The target is a YceI family protein from Paracoccaceae, and the binder is a 64-residue miniprotein.

Target sequence: MIRAIPTILAFMAVPLAAYAEPQAYRIDTSHSQAVFSFNHHGFSQVSGILTGISGTILFDRDAPEASSVTAAIPLASLTTGHEDQDRDILSPDFLGAEKAPEVTFRSSSIEVVGIDRALIGGELSLNGITKQVVLDTVLRKDGVSMKGTPTLGLEATTTLLRSDFGAGRSAPDNSDMIEVRLSIEAAQAGQQ

Starting binder sequence: MEKTKAARILKVYLIMIPQMGPGFTEEKFQDAMEILRENGATEEELAELKEAYEESVRRAAAAQ

This is the structural model for those sequences.
């Protein structure tokens, strides 16, 4: 009779990687963008794009609420398609891009609220002011790119008030409320 | 100091509502109520969300 059962069940040392440590994903600046919009005097919604989004997502598939995000967006990437308007938006009266050339985000909490959906809370720094904001985020795809790299596709929405960031000092004809939609692609980094 | 998942989710929505102002629509409010119910929110927690939403609506109407 073989009595090796307890010894076999002692579990060989399982590598820490087998415990589903968070995997690092780097935001793909060429396939990630933020679209923002605001109301112009009630006549229209004016939209602009921010690009060059960089950052890291530490994604834990087995415990998504333990994941984290850091990101930065260069304000110099901003365009509404009209140069004079872009210059005004980037001016000290609004976003203050010369003093604070990047928008930054650092997550502090993730609450899963549905299949592939989470509320990501964190600190947004804009115009030298840091505020707590919430991103309503959807994981659109957790897959593999054509080059064989594990890749995430994410979409998120939020709304910001310019006055929260001291960006309302002008008496602008434009709404205080800015709607933001993020489209993010991130590829797994080679190491953790 | 453990907190229920419903309480954590409620706290997130209480941050979101003033941040979003009029962008926190009635559809988003109903979605949030359903999420809280699905996560076991108490009647007091649901009422707190409702009051925050109704206040946001009053503020938006006063700004018109």
């Amino acid at each position: 009779m073989i009595r090796a059962i307890p010894t076999i069940l002692a579990f060989m040392a399982v590598p820490l990687a087998a415990y589903a440590e968070p995997q690092a994903y780097r935001i793909d600046t060429s396939h990630s963008q933020a679209v923002f919009s605001f109301n112009h005097h009630g006549f229209s919604q004016v939209s602009g794009i921010l690009t060059g989004i960089s950052g890291t997502i530490l994604f834990d598939r087995d415990a998504p609420e333990a994941s984290s995000v850091t990101a930065a967006i260069p304000l110099a990437s901003l365009t509404t398609g009209h140069e004079d308007q872009d210059r005004d938006i980037l001016s000290p009266d609004f976003l203050g891009a010369e003093k604070a050339p990047e928008v930054t985000f650092r997550s502090s909490s993730i609450e899963v609220v549905g299949i592939d959906r989470a509320l990501i809370g964190g600190e947004l720094s804009l115009n030298g002011i840091t505020k707590q904001v919430v991103l309503d985020t959807v994981l659109r795809k957790d897959g593999v790119s054509m080059k064989g790299t594990p890749t995430l596709g994410l979409e998120a929405t939020t709304t910001l008030l310019r006055s929260d960031f001291g960006a309302g000092r002008s008496a602008p004809d434009n709404s205080d409320m800015i709607e933001v939609r993020l489209s993010i692609e991130a590829a797994q980094a080679g190491q953790q | 100091m453990e907190k229920t998942k419903a309480a954590r989710i409620l706290k997130v929505y209480l941050i979101m509502i003033p941040q979003m102002g009029p962008g926190f629509t009635e559809e988003k409010f109903q979605d949030a109520m359903e999420i809280l119910r699905e996560n076991g929110a108490t009647e007091e927690e649901l009422a707190e969300l409702k009051e925050a939403y109704e206040e946001s609506v009053r503020r938006a109407a006063a700004a018109q």

Every structure below is a computer model, and every effect on binding is a computed estimate of interface quality, not a laboratory result.

## Variant 1: Gln19Gly and Met20Lys

These edits fell side by side on the binder's helix 1. In the starting design, which served as the first reference (the best design so far), Gln19 packed against the target's Val133 and hydrogen-bonded to Thr158 and to the backbone of Val134 and Thr159. Met20 lay against Thr159. The pair was predicted to impair binding, so the reference stayed. The model gave no reliable placement for either new residue. Glycine has no side chain to replace glutamine's contacts, which may account for part of the loss, but the two edits cannot be separated here.

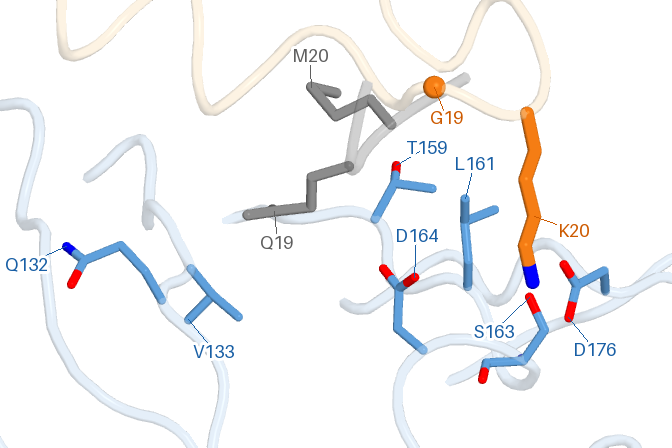
Gln19Gly and Met20Lys laid onto the earlier design's pose, with the old side chains gray, the new ones orange and target residues including Val133, Thr159 and Asp164 blue. Here and below, any dashes link polar atoms that lie close in one sampled model; a bond that most other predictions lack is treated as absent in the text.

## Variant 2: Gly23Phe

Gly23 sat in the loop after helix 1, making only slight contact with the target's Thr159 and Met177. The edit put a large aromatic ring there. It was predicted to be highly deleterious, and the reference was kept. Phe23 could not be placed with confidence, so its contacts cannot be read. A likely reason is that phenylalanine gives up both the small size and the flexibility of glycine.

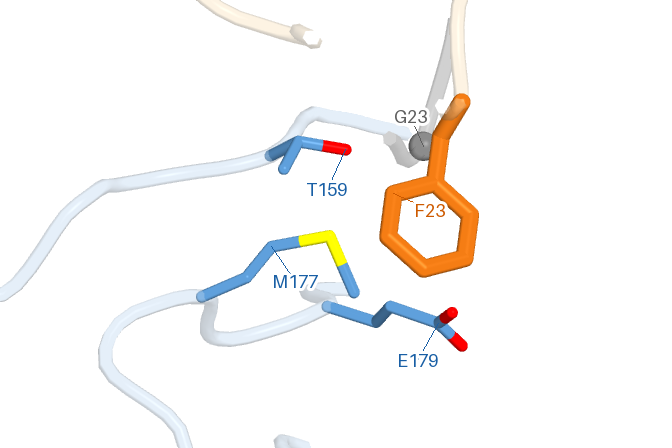
Gly23Phe beside the target's Thr159, Met177 and Glu179.

## Variant 3: Leu49Phe

Leu49 was on the binder's helix 3, with no lasting contact to the target. The edit exchanged one nonpolar side chain for a bulkier, aromatic one. This variant was predicted to bind far more tightly and became the new reference. Phe49 did not touch the target either, so the contacts leave the gain unexplained. An indirect effect through the binder's own fold is possible, but nothing here shows it.

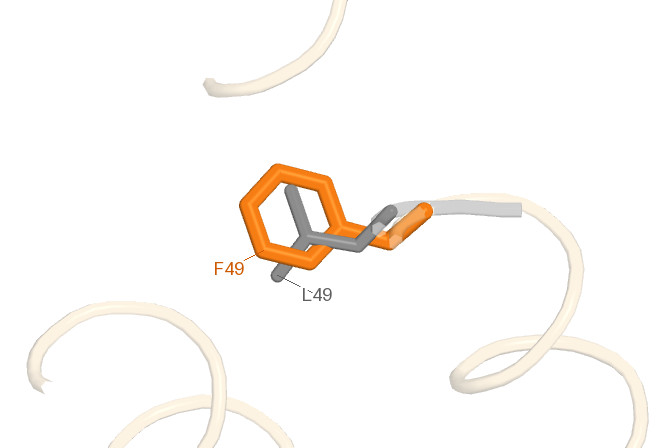
Leu49Phe on helix 3, with no target residue close enough to be drawn.

## Variant 4: Arg8His and Pro22Ile

Arg8, on helix 1, formed salt bridges with the target's Glu65 and Glu111 and also packed against Glu111. Pro22, in the following loop, just brushed Met177. Together, the edits were predicted to weaken binding greatly, and the reference stood. Neither new side chain had a trustworthy position. Histidine is smaller than arginine and often uncharged near neutral pH, so it would probably be a poorer partner for two glutamates. How much Pro22Ile added is unknown.

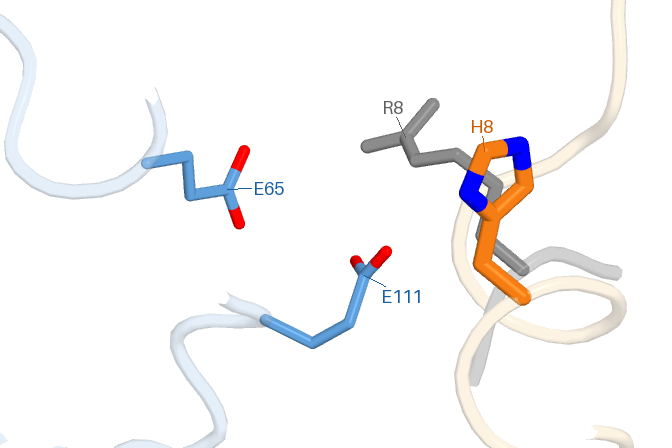
Arg8His near the target's Glu65 and Glu111.

## Variant 5: Arg8His and Asp31Gly

Here the same histidine edit came with a different partner. Arg8 again began with its salt bridges to Glu65 and Glu111, while Asp31, on helix 2, formed one with the target's Arg117. The variant was predicted to be severely damaging and was not carried forward. His8 still packed against Glu111 but formed no salt bridge, and Gly31 had no steady contact. Losing charge pairing at both sites probably hurt, though the shares of the two edits remain unresolved.

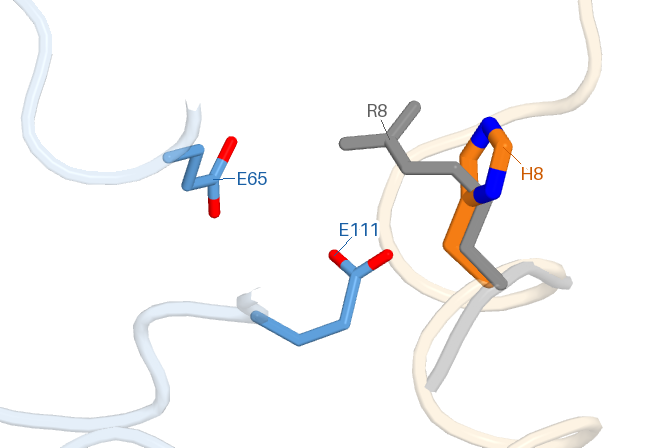
Arg8His near the target's Glu65 and Glu111, in the variant that also carried Asp31Gly.

## Variant 6: Gly23Ala

This edit returned to the loop glycine that grazed Thr159 and Met177, adding only a methyl group. It was predicted to impair binding severely, leaving the reference in place. Yet Ala23 packed against both Thr159 and Met177, and the binder's Ile9 gained packing against Glu111. The contacts therefore do not explain the drop. One possibility is that the loop needs the backbone freedom that only glycine offers.

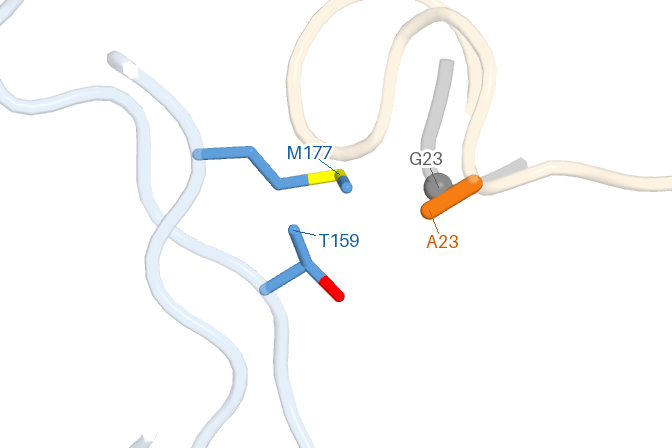
Gly23Ala beside the target's Thr159 and Met177.

## Variant 7: Gln19Leu

Gln19 packed against Val133 and hydrogen-bonded to Thr158 and to the backbone of Val134 and Thr159. Leucine is similar in size but nonpolar. The edit was predicted to bind much more weakly, and the reference held. Leu19 packed against Gln132 and Val133, but all the hydrogen bonds at this position were gone. Nearby, Ile15 lost its packing on Gln132 and Val134, while Asn39 gained a hydrogen bond to the backbone of Val113. The likeliest cause is that leucine cannot satisfy the polar groups glutamine had engaged.

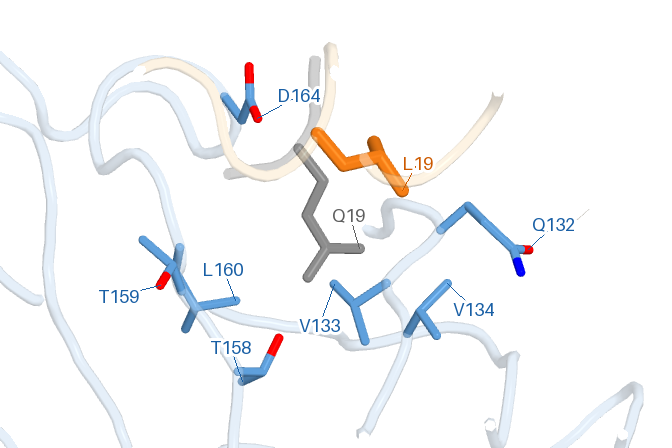
Gln19Leu among target residues including Val133, Val134, Thr158 and Thr159.

## Variant 8: Lys5Val

Near the start of helix 1, Lys5 formed a salt bridge with the target's Glu65 and a hydrogen bond to the backbone of Val112. Valine can do neither through its side chain. Even so, the edit was predicted to be neutral, and the reference did not change. Val5 had no steady contact, and Arg8 lost its own salt bridge with Glu65. These interactions with Glu65 and Val112 apparently contributed little to the predicted binding.

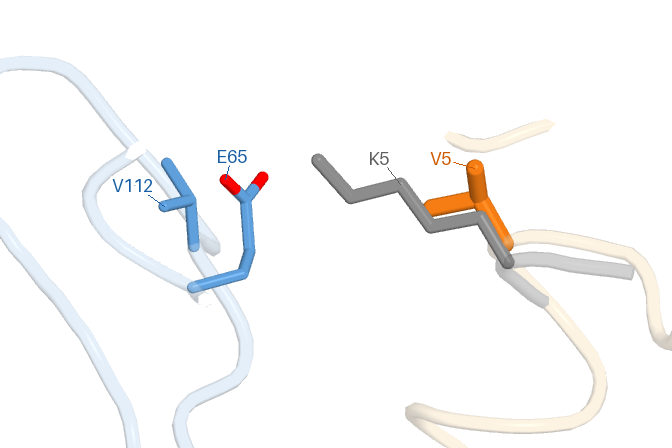
Lys5Val near the target's Glu65 and Val112.

## Variant 9: Met20Lys

This variant tested the lysine edit from the first variant on its own. Met20 packed against the target's Thr159. The change was predicted to be strongly deleterious, and the reference was retained. Lys20 made only a glancing contact with Ser163. Its neighbor Gln19 also lost its packing on Val133 and its hydrogen bonds to Thr158 and the backbone of Val134. A long, positively charged side chain seems ill suited to this spot, and it appears to disturb the glutamine beside it.

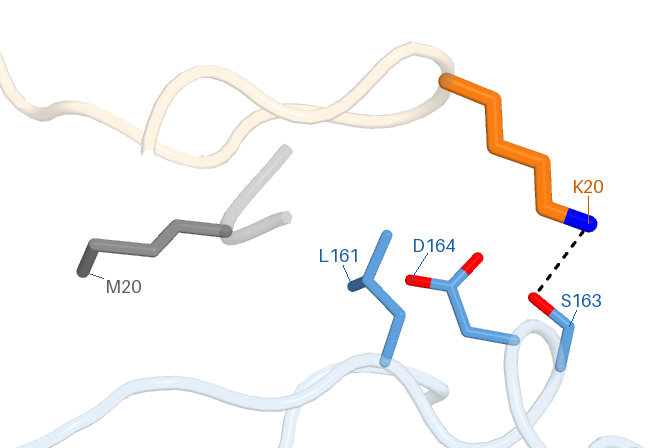
Met20Lys, with the old binder laid onto the new pose, near the target's Leu161, Ser163 and Asp164.

## Variant 10: Ile35Arg

Ile35, on helix 2, packed against the target's Val113. The edit replaced a nonpolar side chain with a long, positively charged one. It was predicted to be tolerated, with binding about the same, and the reference stayed as it was. Arg35 still packed against Val113, although it lay close to the like-charged Arg117. Asn39 gained a hydrogen bond to the backbone of Val113. The retained packing and this new bond may have offset the repulsion.

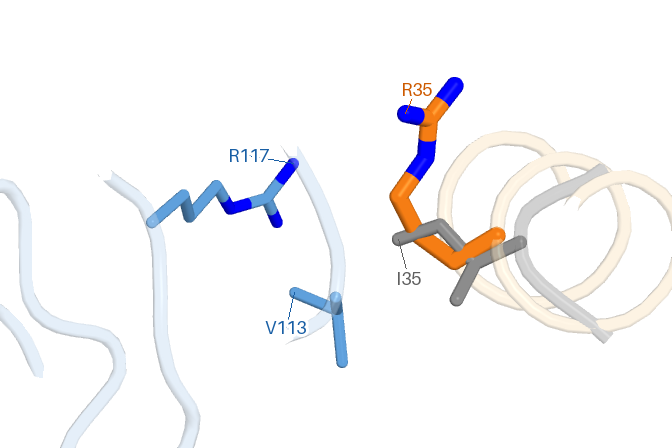
Ile35Arg near the target's Val113 and Arg117.

## Variant 11: Ile9Tyr and Gly21Tyr

Ile9, on helix 1, packed against Val113, and Gly21, in the loop, lightly touched Leu161. Both became tyrosine. The combination was predicted to be severely damaging, so the reference was unchanged. Neither tyrosine had a dependable pose. Two bulky rings were probably hard to fit against the target, but the result does not say which edit mattered more.

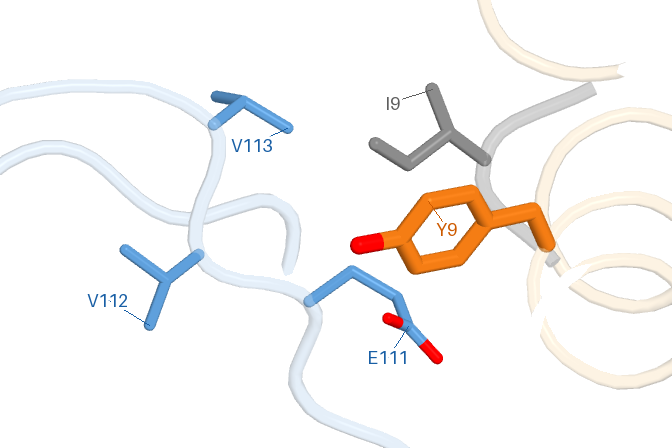
Ile9Tyr near the target's Glu111, Val112 and Val113.

## Variant 12: Lys3Glu

Lys3 lay in the short stretch before helix 1, with no steady contact to the target. The edit reversed its charge from positive to negative. It was predicted to improve binding, and the variant became the new reference, now carrying Phe49 and Glu3. Glu3 made no steady contact either, so the interface offers no direct explanation for the gain.

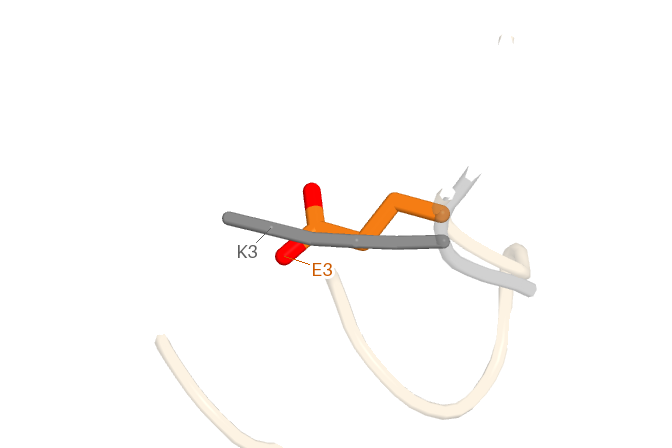
Lys3Glu ahead of helix 1, with no target residue close enough to be drawn.

## Variant 13: Gln19Asn

In the new reference, Gln19 packed against Val133 and Leu160 and kept its hydrogen bonds to Thr158 and to the backbone of Val134 and Thr159. Asparagine carries the same amide group on a shorter side chain. This variant was predicted to bind more weakly and was set aside. Asn19 kept none of those contacts, making instead a single hydrogen bond to the backbone of Gln132. The shorter side chain probably could not reach the same partners.

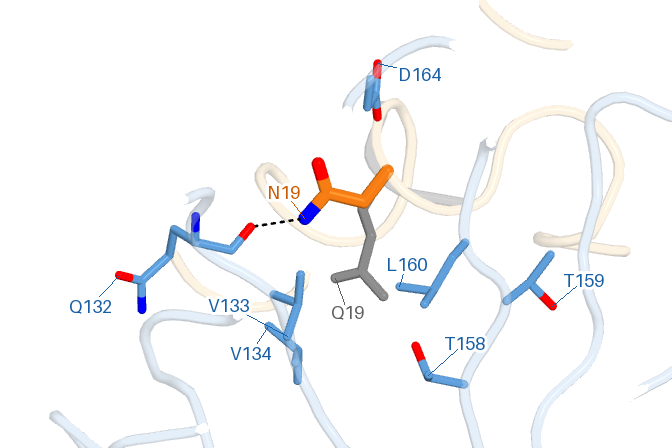
Gln19Asn among target residues including Gln132, Val134, Thr158 and Thr159.

## Variant 14: Ile35Glu

Ile35 again began packed against Val113, this time giving way to a negatively charged side chain. The edit was predicted to be highly damaging, and the reference remained. Glu35 packed against Val113 and formed a salt bridge with Arg117, but Asp31 lost its own salt bridge with that same arginine. The new pairing thus seems to have replaced an existing one instead of adding to it, though this alone may not explain so large a drop.

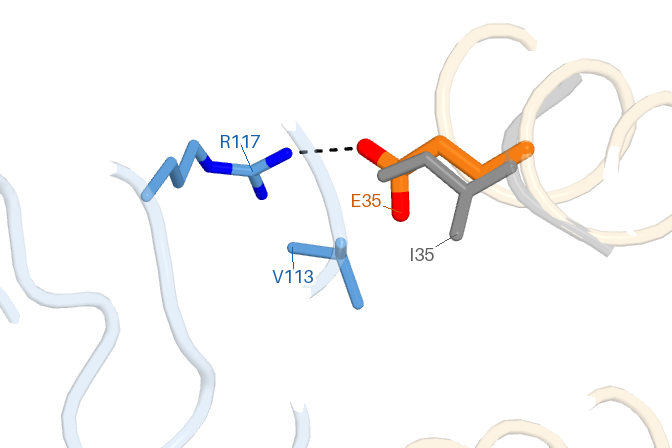
Ile35Glu near the target's Val113 and Arg117.

## Variant 15: Pro22Ala

Pro22 packed against the target's Met177 from the loop. Alanine is smaller and less rigid. The edit was predicted to leave binding essentially unchanged, and the reference was not replaced. Ala22 made only faint contact with Met177, which suggests that the proline's packing there counted for little.

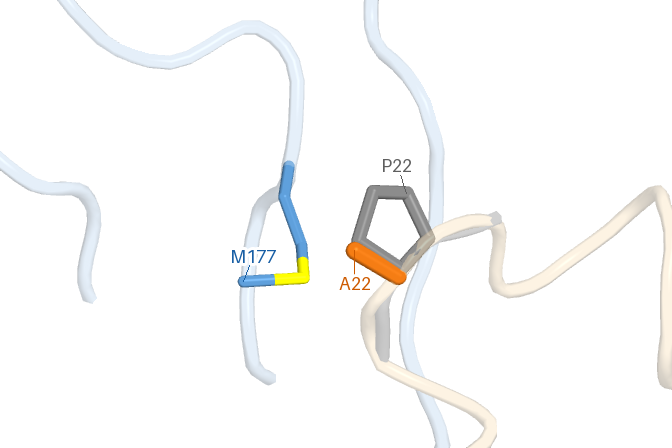
Pro22Ala near the target's Met177.

## Variant 16: Tyr13Phe

On helix 1, Tyr13 packed against the target's Leu119. The edit removed its hydroxyl group and kept the aromatic ring. It was predicted to be neutral, and the reference carried on. Phe13 still packed against Leu119, while Met16 lost its contact with that residue. The ring probably supplies most of what this position offers, with the hydroxyl dispensable.

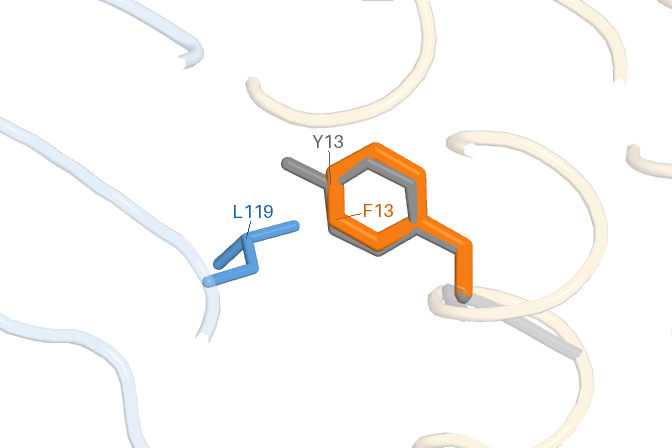
Tyr13Phe against the target's Leu119.

## Variant 17: Ile15Thr

Ile15 packed against the target's Gln132 and Val134 from helix 1. Threonine is smaller and more polar. Predicted binding hardly moved, so the edit counted as tolerated and the reference was kept. Thr15 only skimmed Val134, and Gln19 lost its packing on Leu160. The isoleucine's contacts evidently carried little weight in the prediction.

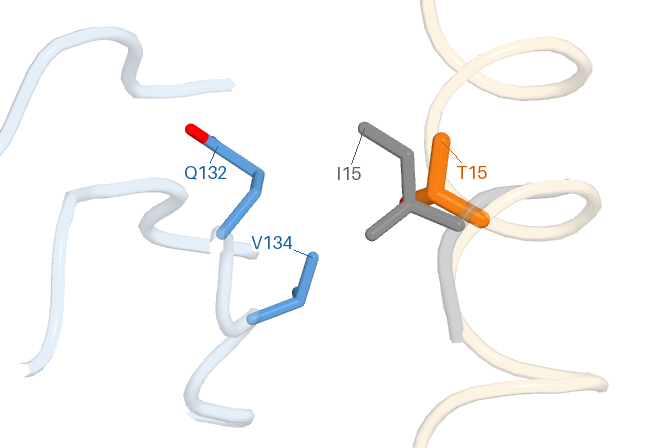
Ile15Thr near the target's Gln132 and Val134.

## Variant 18: Val12Leu and Met20Gln

Val12 packed against the target's Leu119 and Val134 from helix 1, and Met20 packed against Thr159. One edit lengthened a nonpolar side chain, while the other put in an uncharged polar one. Together they were predicted to be advantageous, and the variant became the reference. Leu12 kept both earlier contacts and added Glu111, and Gln20 still packed against Thr159. Ile9 also gained packing on Glu111, while Met16 lost Leu119. Leucine's extra reach may have helped, but neither edit was tested alone.

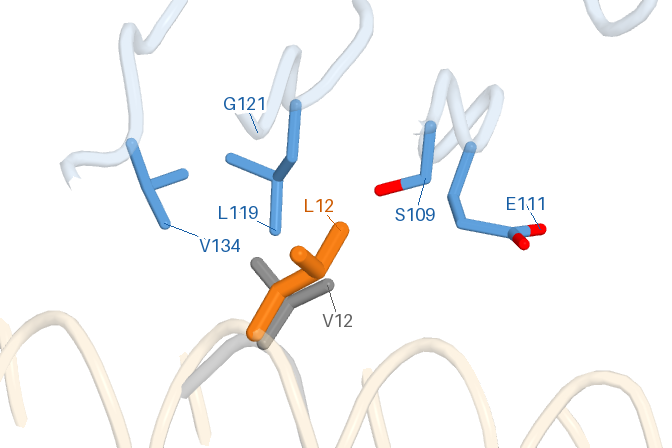
Val12Leu near target residues including Glu111, Leu119 and Val134.

## The resulting design

The last variant was the best design overall. It combined Lys3Glu, Val12Leu, Met20Gln and Leu49Phe, and was predicted to bind far more tightly than the starting design.

Final binder sequence: MEETKAARILKLYLIMIPQQGPGFTEEKFQDAMEILRENGATEEELAEFKEAYEESVRRAAAAQ

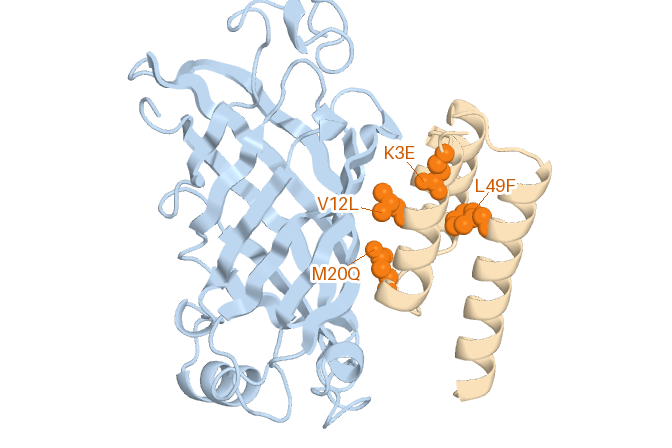
The whole final complex, with the target pale blue, the binder pale orange and the side chains that differ from the start shown as orange spheres.

## What this target wants from a binder

The predictions favored a binder whose helix 1 carries most of the interface, supported by helix 2. Position 19 wanted glutamine: leucine lacked its polarity and asparagine its length, and glycine also did worse, though alongside another edit. Next to it, position 20 should avoid lysine. Glutamine was acceptable there, at least together with Leu12.

Position 12 suited a nonpolar side chain that could lie against the target's Leu119 and Val134, with leucine favored only as part of a pair. Position 13 needed an aromatic ring for Leu119, with or without a hydroxyl.

Charge should match the surface. Arginine at position 8 faced the target's Glu65 and Glu111, and aspartate at position 31 faced Arg117. Keeping both is the cautious choice, although their replacements were tested only in combinations. Position 35 accepted isoleucine or arginine but not glutamate, which drew Arg117 away from Asp31.

In the loop, Gly23 is best left alone, since even alanine was predicted to be costly. Tyrosines at positions 9 and 21 fared badly together, so bulk there is a risk. Positions 5, 15 and 22 tolerated the single edits tried and offer more freedom.

Finally, Glu3 and Phe49 were favored without touching the target. Positions outside the interface are therefore worth testing, even when the contacts cannot say why they help.